A proline on a surface loop marks this site on the DUF4326 domain-containing protein of Sphaerisporangium album. The site is mostly loops, which also present a tryptophan, several arginines and a leucine-phenylalanine pair to a helical minibinder of 76 residues.

Target sequence: MALLAELDDELVGVPAPRQRVQVEGDLFHGRVPDSALYVGRAAPGLPASPYANPHSTSPNGCRACGGQVHTTAEAVELYRARLRARPELVEQARRELAGRDLACWCRLPADWWAEPDLCHGAVLLDVVAGQSP

Starting binder: LKFIRKLLSMLEEKGSPEGRRAYRKLTDWVKNPKNYSDEEGFKIVEEIAEVLEYKELNNYEDLYEMFLDIKEDMSQ

Predicted complex (target, then binder):
Amino acid sequence: MALLAELDDELVGVPAPRQRVQVEGDLFHGRVPDSALYVGRAAPGLPASPYANPHSTSPNGCRACGGQVHTTAEAVELYRARLRARPELVEQARRELAGRDLACWCRLPADWWAEPDLCHGAVLLDVVAGQSP
Amino acid sequence: LKFIRKLLSMLEEKGSPEGRRAYRKLTDWVKNPKNYSDEEGFKIVEEIAEVLEYKELNNYEDLYEMFLDIKEDMSQ
């Protein structure tokens, strides 16, 4: 009891951790939560982000890779490679995305402590926090 | 029409009522594109992805890419 109250008191004023969030609503009526910046590809009513992942999992093949069909994990690793090749984009992300939640269409993992968030937005959060891509 | 024909073949191969329904919707859309809004076309894509069990297409961004691929294929 007293220990929990002490931990609670020590956390007063600590900002909430930045989170990867999902765009709310359907594709044609997407709403980005006020705390977040959109980091996805162009969608109806949402302009493309400069931080979008151009690598897709479309069964027609990824246009950015000459038509290869990717898994979600492969598309995320290609995004890491893109950031490694473009340090100026990393520096821009660290300036512009600092302190903000990041929104995209990717589903959040159902079990965050057991599953990775396979989303370029999660990569960006780590990079903004200081991790190398 | 290469991508669309591939999708139609896979829907037919399912041999299910759901597959036949998606087949008819995709065919009608391709033959009569003016009858469909983008939102109506996207719902057909969602139905196709569900019938064909495309697990990697679990977010709207990649489903939308598939939708755009179909629309581009229609124009050829």
């Amino acid at each position: 009891m007293a220990l929990l109250a002490e931990l609670d008191d020590e956390l007063v004023g600590v900002p909430a951790p930045r989170q990867r969030v999902q765009v709310e609503g359907d594709l044609f009526h997407g709403r980005v939560p006020d705390s977040a910046l959109y980091v996805g590809r162009a969608a109806p009513g949402l302009p493309a982000s400069p931080y979008a992942n151009p690598h897709s999992t479309s069964p027609n093949g990824c246009r950015a890779c000459g038509g290869q069909v990717h898994t979600t994990a492969e598309a995320v690793e290609l995004y890491r490679a893109r950031l490694r090749a473009r340090p100026e984009l990393v520096e821009q992300a660290r300036r512009e995305l600092a302190g903000r939640d990041l929104a995209c269409w990717c589903r959040l993992p159902a079990d965050w402590w057991a599953e990775p968030d396979l989303c370029h937005g999660a990569v960006l959060l780590d990079v903004v926090a200081g991790q190398s891509p | 029409l290469k991508f669309i024909r591939k999708l139609l073949s896979m829907l037919e191969e399912k041999g299910s009522p759901e597959g036949r329904r998606a087949y008819r919707k995709l065919t009608d859309w391709v033959k009569n594109p003016k009858n469909y809004s983008d939102e109506e076309g996207f719902k057909i894509v969602e139905e196709i992805a569900e019938v064909l069990e495309y697990k990697e297409l679990n977010n709207y961004e990649d489903l939308y890419e598939m939708f755009l691929d179909i629309k581009e294929d229609m124009s050829q």

Every structure and every effect on binding here is a computed prediction, not a measurement. Substitutions are always in the binder, and each design is built on and compared with the running best, initially the starting binder.

## Positions 27, 54 and 56

Binder T27 has no lasting target contact, loop residue Y54 rests on target P59, and E56 hydrogen-bonds to target T57 and T72 while touching T71. How is predicted binding affected by T27->S/Y54->F/E56->D?

Very positively, and this becomes the running best. The new residues keep the same contacts, which leaves the gain unexplained, and no single substitution can be credited.

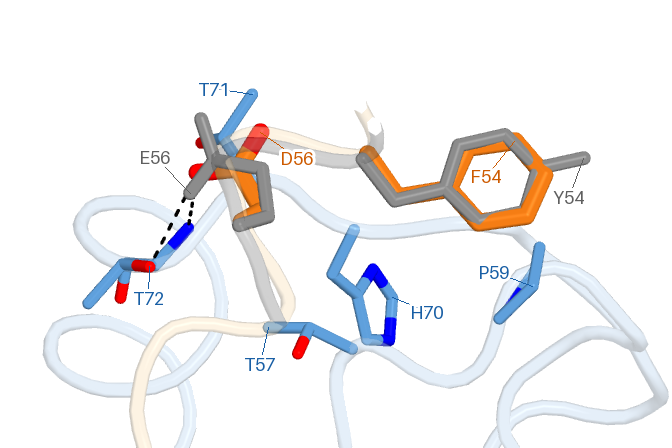
E56->D and Y54->F near target T57, P59, T71 and T72, with old side chains gray, new ones orange and target residues blue. Only one of the repeated predictions is pictured each time, with dashes for its possible hydrogen bonds; the text counts only contacts that most of the models share.

## Positions 57, 60 and 61

Binder L57 touches target P59. In helix 4, Y60 lies against target D26, L27 and W105, while E61 hydrogen-bonds to target R41 and touches G40 and W105. Might the L57->R/Y60->T/E61->D variant be expected to bind more poorly?

Yes, much more poorly. R57 leaves the proline, T60 loses D26, and D61 trades the hydrogen bonds for a salt bridge to R41. Binder D56 also releases target T57, so the damage may be spread widely.

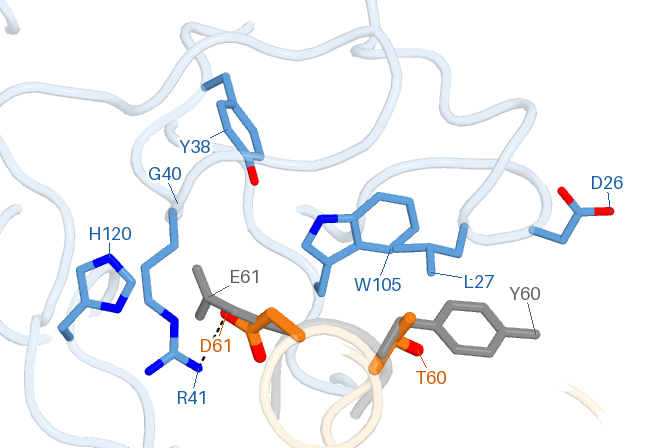
E61->D and Y60->T near target D26, L27, R41 and W105.

## Position 60

Y60->W enlarges the ring lying against target D26, L27 and W105. Is this variant predicted to bind less or more avidly than the running best?

Far less avidly. No reliable placement emerges for the binder, perhaps because the double ring is too bulky for this space.

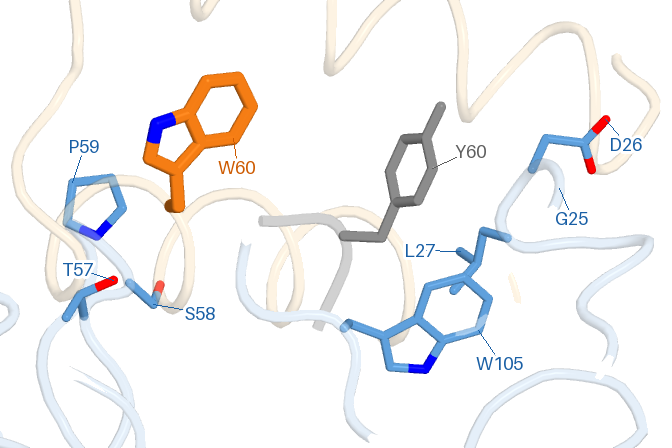
Y60->W, overlaid on the earlier pose, near target D26, L27 and W105.

## Positions 56, 68 and 69

Binder D56 bonds to target T57 and T72, and L68 has no regular partner. D69 hydrogen-bonds to target S58, touches N60 and pairs with R63. Hypothetically, would D56->Q/L68->D/D69->Y make binding worse or better?

Much worse, by prediction. Q56 bonds to T57 but loses T72, D68 only grazes R63, and Y69 touches N60 and R63 without the old polar links. Those lost links plausibly contribute.

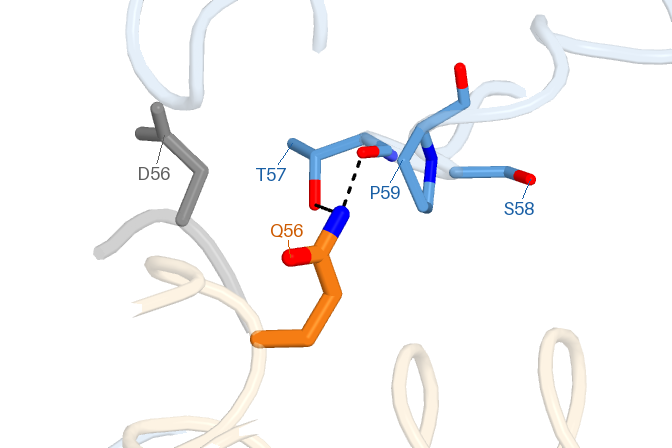
D56->Q near target T57, S58 and P59, with the old binder overlaid on the new pose.

## Position 3

F3, in the binder's first helix, rests on target P59 and N60. What does adding a hydroxyl, through F3->Y, do to modelled binding?

It weakens it greatly. Y3 keeps N60 but loses P59, and binder E61 shifts its bonding with target R41. Phenylalanine's wholly nonpolar ring seems the better match for the proline.

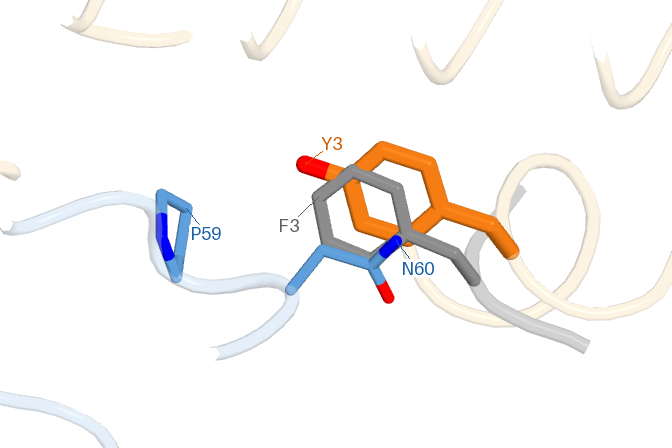
F3->Y beside target P59 and N60.

## Position 61

Binder E61 hydrogen-bonds to target R41 and lies against G40 and W105. Should we expect poorer binding from E61->N?

Yes, far poorer, and the complex cannot be modelled with confidence. Asparagine is shorter and neutral, so it may lack both the reach and the charge that suit this spot beside an arginine.

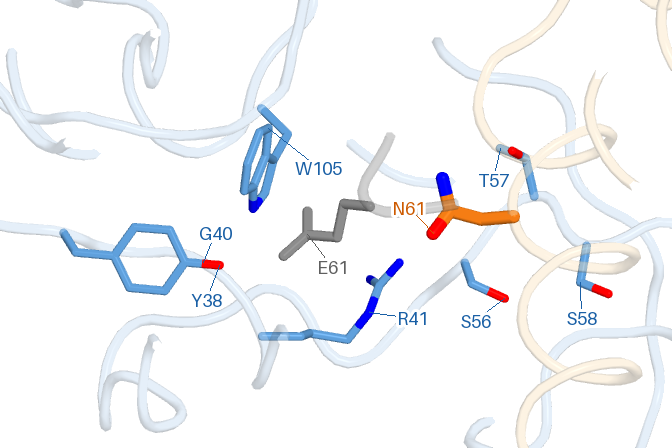
E61->N, overlaid on the earlier pose, near target G40, R41 and W105.

## Position 60 again

Y60->D puts a small acid in place of the ring touching target D26, L27 and W105. Does the modelled variant bind less or more avidly?

About equally avidly, so the running best keeps Y60. D60 still touches L27 and W105 and adds a hydrogen bond to the L27 backbone, which may offset the lost ring. An aromatic residue is apparently not essential here.

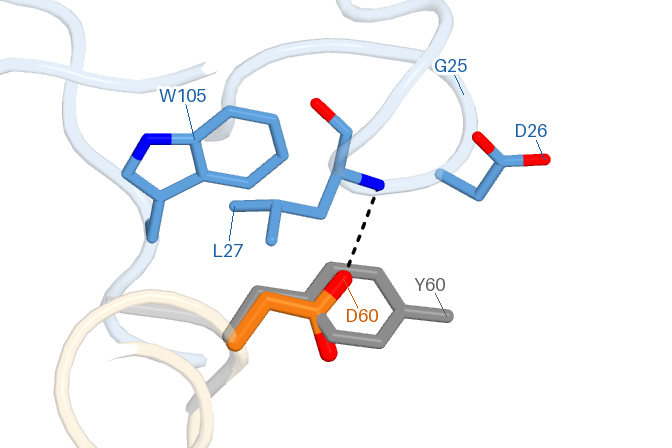
Y60->D near target D26, L27 and W105.

## Position 65

In the running best, helix 4 residue E65 forms a salt bridge with target R41 and touches S56 and S58. Would E65->A be predicted to make the binder worse or better?

Better, and this design becomes the running best. A65 only brushes those residues. Binder E61 and D62 both form salt bridges with R41 afterwards, so another acid may have been surplus. Alanine also favors a helix.

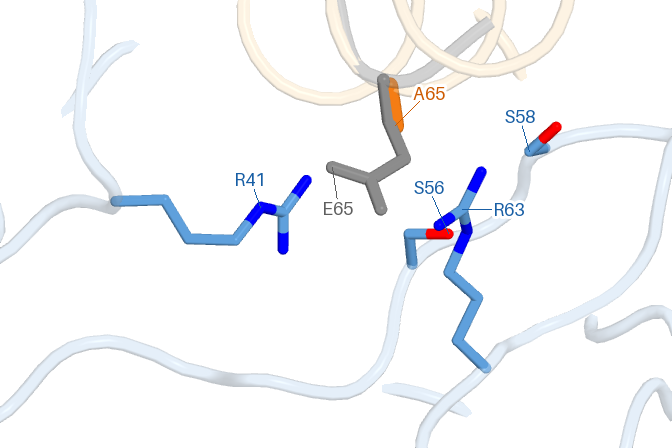
E65->A near target R41, S56 and S58.

## Positions 3, 6 and 64

Binder F3 sits on target P59 and N60, K6 skims P59, and Y64 covers target L27, A43 and P44. How does predicted binding respond to F3->H/K6->V/Y64->M?

Very negatively, with no dependable pose to inspect. Altering aromatic contacts on separate parts of the site may be costly, though the effects cannot be separated.

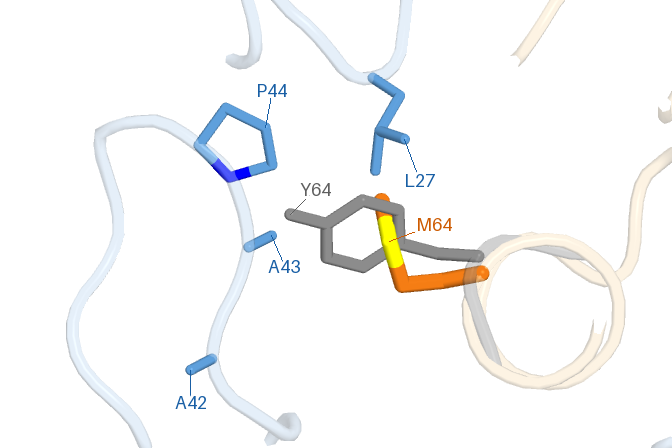
Y64->M, overlaid on the earlier pose, near target L27, A43 and P44.

## Positions 3, 57 and 69

Binder F3 and L57 both touch target P59, while D69 bonds to target S58 and R63. Might F3->Y/L57->A/D69->I be expected to bind more poorly?

Yes, by a wide margin, and the binder's placement is uncertain. F3->Y is already unfavorable alone, alanine offers the proline less surface, and isoleucine cannot make the aspartate's polar bonds.

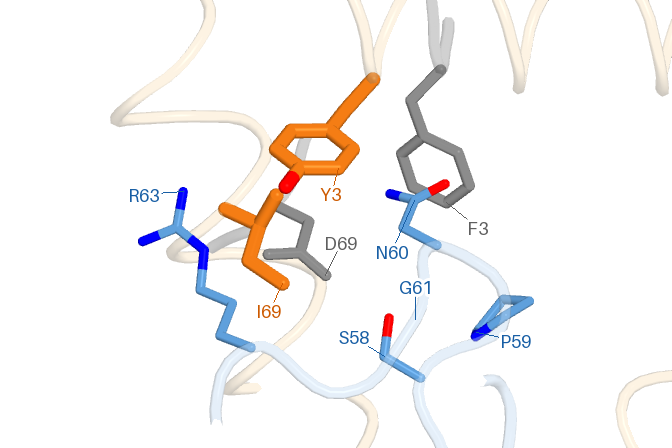
D69->I and F3->Y near target S58, P59, N60 and R63.

## Positions 38, 57 and 68

D38, in binder helix 3, touches target F28. L57 touches target P59, and L68 lacks a steady partner. Is D38->Q/L57->A/L68->I predicted to bind less or more avidly?

Much less avidly. Q38 stays on F28 and I68 grazes target R63, but A57 leaves P59 and only skims target T57. The lost proline contact is the clearest suspect, though it is not isolated.

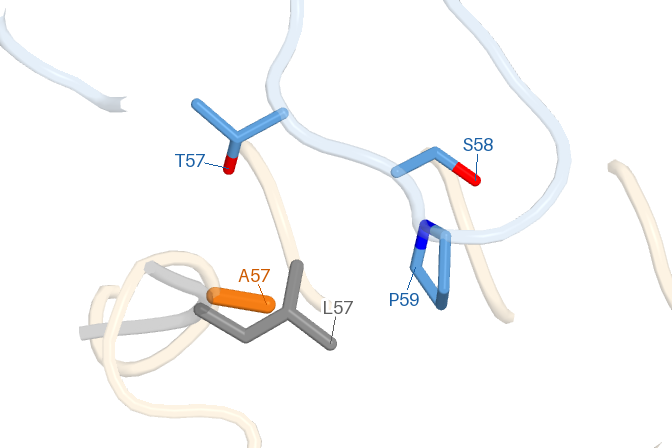
L57->A near target T57, S58 and P59.

## Positions 3, 56 and 61

Binder F3 rests on target P59 and N60, D56 bonds to target T57 and T72, and E61 holds target R41. In the prediction, would F3->A/D56->W/E61->Q help or hurt?

It would hurt greatly. A3 retains only N60, and W56 gives up the threonines for P59. Q61 keeps a hydrogen bond to the R41 backbone but cannot form the salt bridge. Any of these losses could matter.

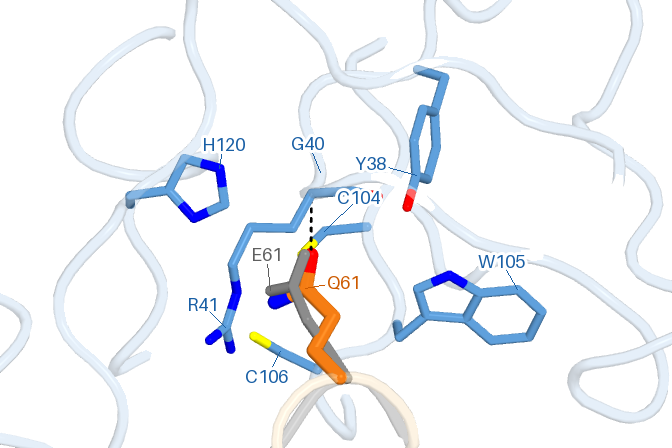
E61->Q near target G40, R41 and W105.

## Position 59

Binder N59, just before helix 4, nestles against target W105 and C106. How is computed binding affected by N59->S?

Very negatively. S59 makes no lasting target contact, suggesting that serine is too short to stand in for asparagine here.

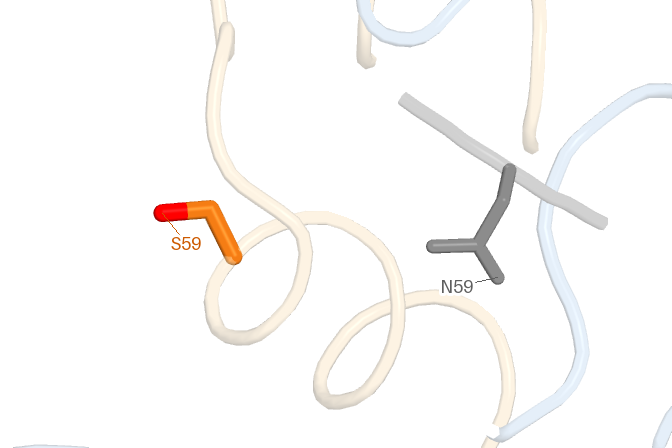
N59->S, with the old binder overlaid on the new pose and no target residues drawn.

## Position 42

F42, in binder helix 3, meets target L27 and F28. Is poorer binding expected from F42->K?

Yes, much poorer. K42 still touches both, but a flexible, charged chain probably suits this greasy pair less well than a ring does. Binder E61 also loses a hydrogen bond to target R41, and Y64 loses target A43.

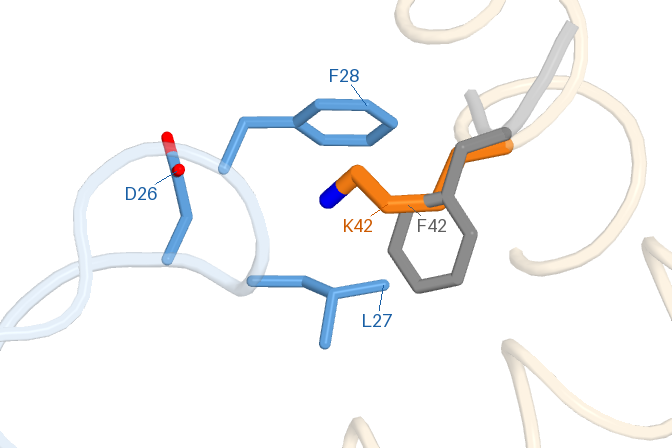
F42->K near target D26, L27 and F28.

## Positions 42, 60 and 61

Binder F42 and Y60 share target L27, while Y60 and E61 share target W105, and E61 bonds to target R41. Should F42->L/Y60->K/E61->I bind less or more avidly, as modelled?

Far less avidly, with no trustworthy pose. Isoleucine cannot pair with R41, and the rings on L27 are gone, but the blame cannot be divided.

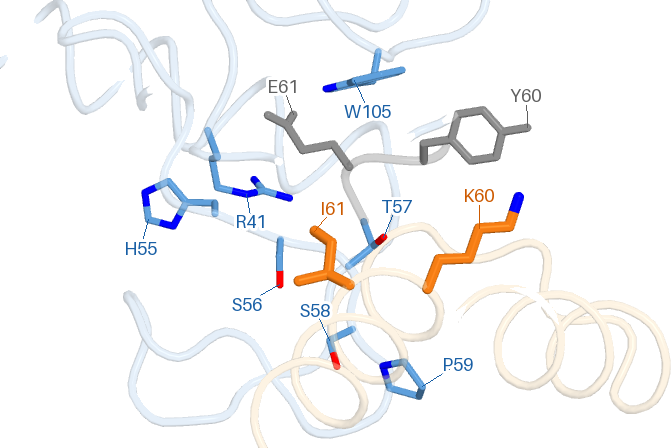
E61->I and Y60->K, overlaid on the earlier pose, near target R41, T57 and W105.

## Positions 3, 54 and 57

Binder F3, F54 and L57 cluster around target P59. Would F3->S/F54->L/L57->F make predicted binding worse or better?

Much worse. Of these, only L54 still touches the proline, with S3 keeping just target N60 and F57 finding no steady partner. Binder D56 also loses bonds to target T57 and T72, suggesting that the cluster helps position the binder's loop.

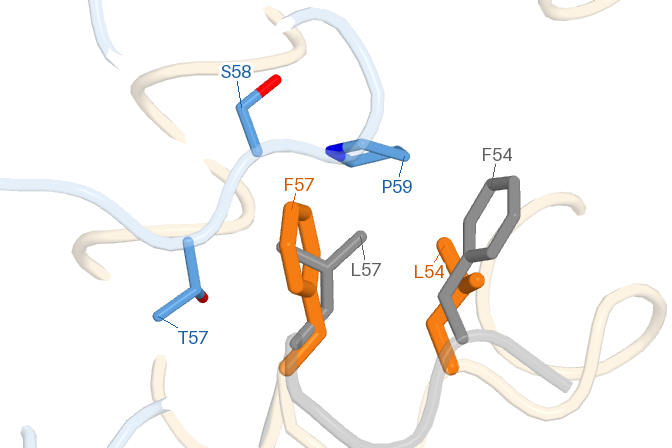
L57->F and F54->L near target T57, S58 and P59.

## Positions 6, 42 and 60

Binder K6 skims target P59, F42 meets target L27 and F28, and Y60 lies on target D26, L27 and W105. What does K6->R/F42->I/Y60->L do to expected binding?

It weakens it sharply, leaving the pose unresolved. Positions 42 and 60 remain hydrophobic, so shape may matter as well, although the arginine could also contribute.

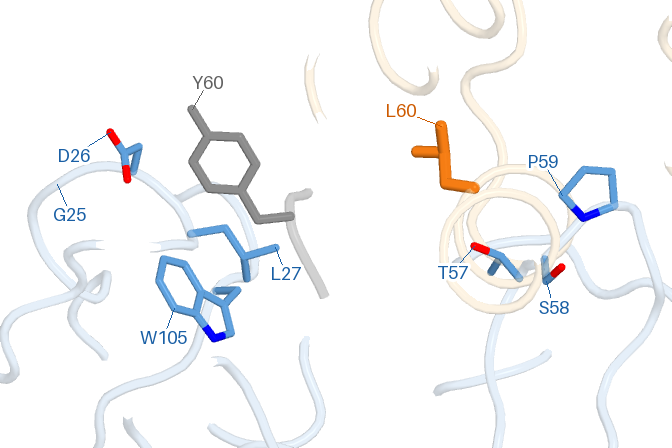
Y60->L, overlaid on the earlier pose, near target D26, L27 and W105.

## Position 57

Binder L57 lies against target P59. Might L57->Q be expected to bind more poorly?

Yes, far more poorly, and no convincing complex emerges. Glutamine is similar in size but polar. Since arginine, alanine and phenylalanine all lose the proline in other designs, leucine's shape and nonpolar surface both seem to count.

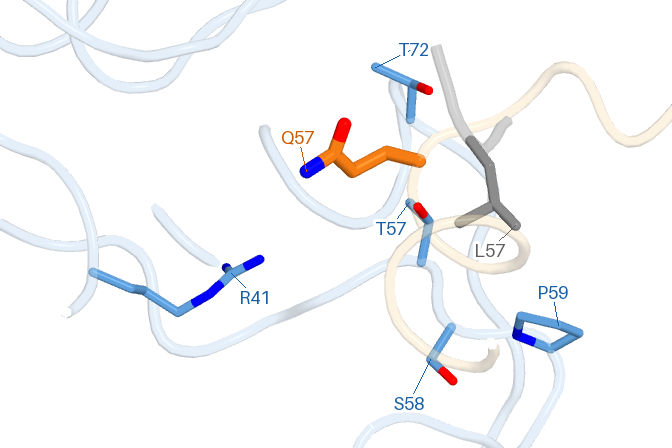
L57->Q, overlaid on the earlier pose, near target T57, S58 and P59.

## What the target asks of a binder

The best design overall carries T27->S/Y54->F/E56->D/E65->A. It has a confidently modelled interface and is predicted to bind far better than the starting binder.

Its sequence: LKFIRKLLSMLEEKGSPEGRRAYRKLSDWVKNPKNYSDEEGFKIVEEIAEVLEFKDLNNYEDLYAMFLDIKEDMSQ

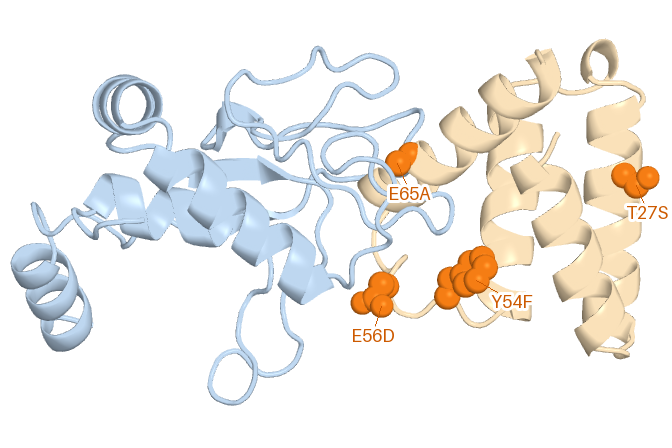
The final complex, with the target pale blue, the binder pale orange and the side chains that differ from the start as orange spheres.

The predictions favor a nonpolar cluster around target P59, made of binder F3, F54, L57 and M66, with single substitutions supporting phenylalanine at 3 and leucine at 57. They also favor binder F42 against target L27 and F28, and binder N59 against target W105 and C106. Position 60 accepts tyrosine or aspartate, and neighboring Y64 covers target L27, A43 and P44.

Acids supply the main polar links: binder D56 to target T57 and T72, E61 and D62 to target R41, and D69 and E72 to target R63. Among these, only E61 has a substitution tested alone. Extra acid is not automatically useful, as alanine is preferred to glutamate at 65.

The predictions argue against tyrosine at 3, lysine at 42, glutamine at 57, serine at 59, tryptophan at 60 and asparagine at 61, each of which is very costly on its own.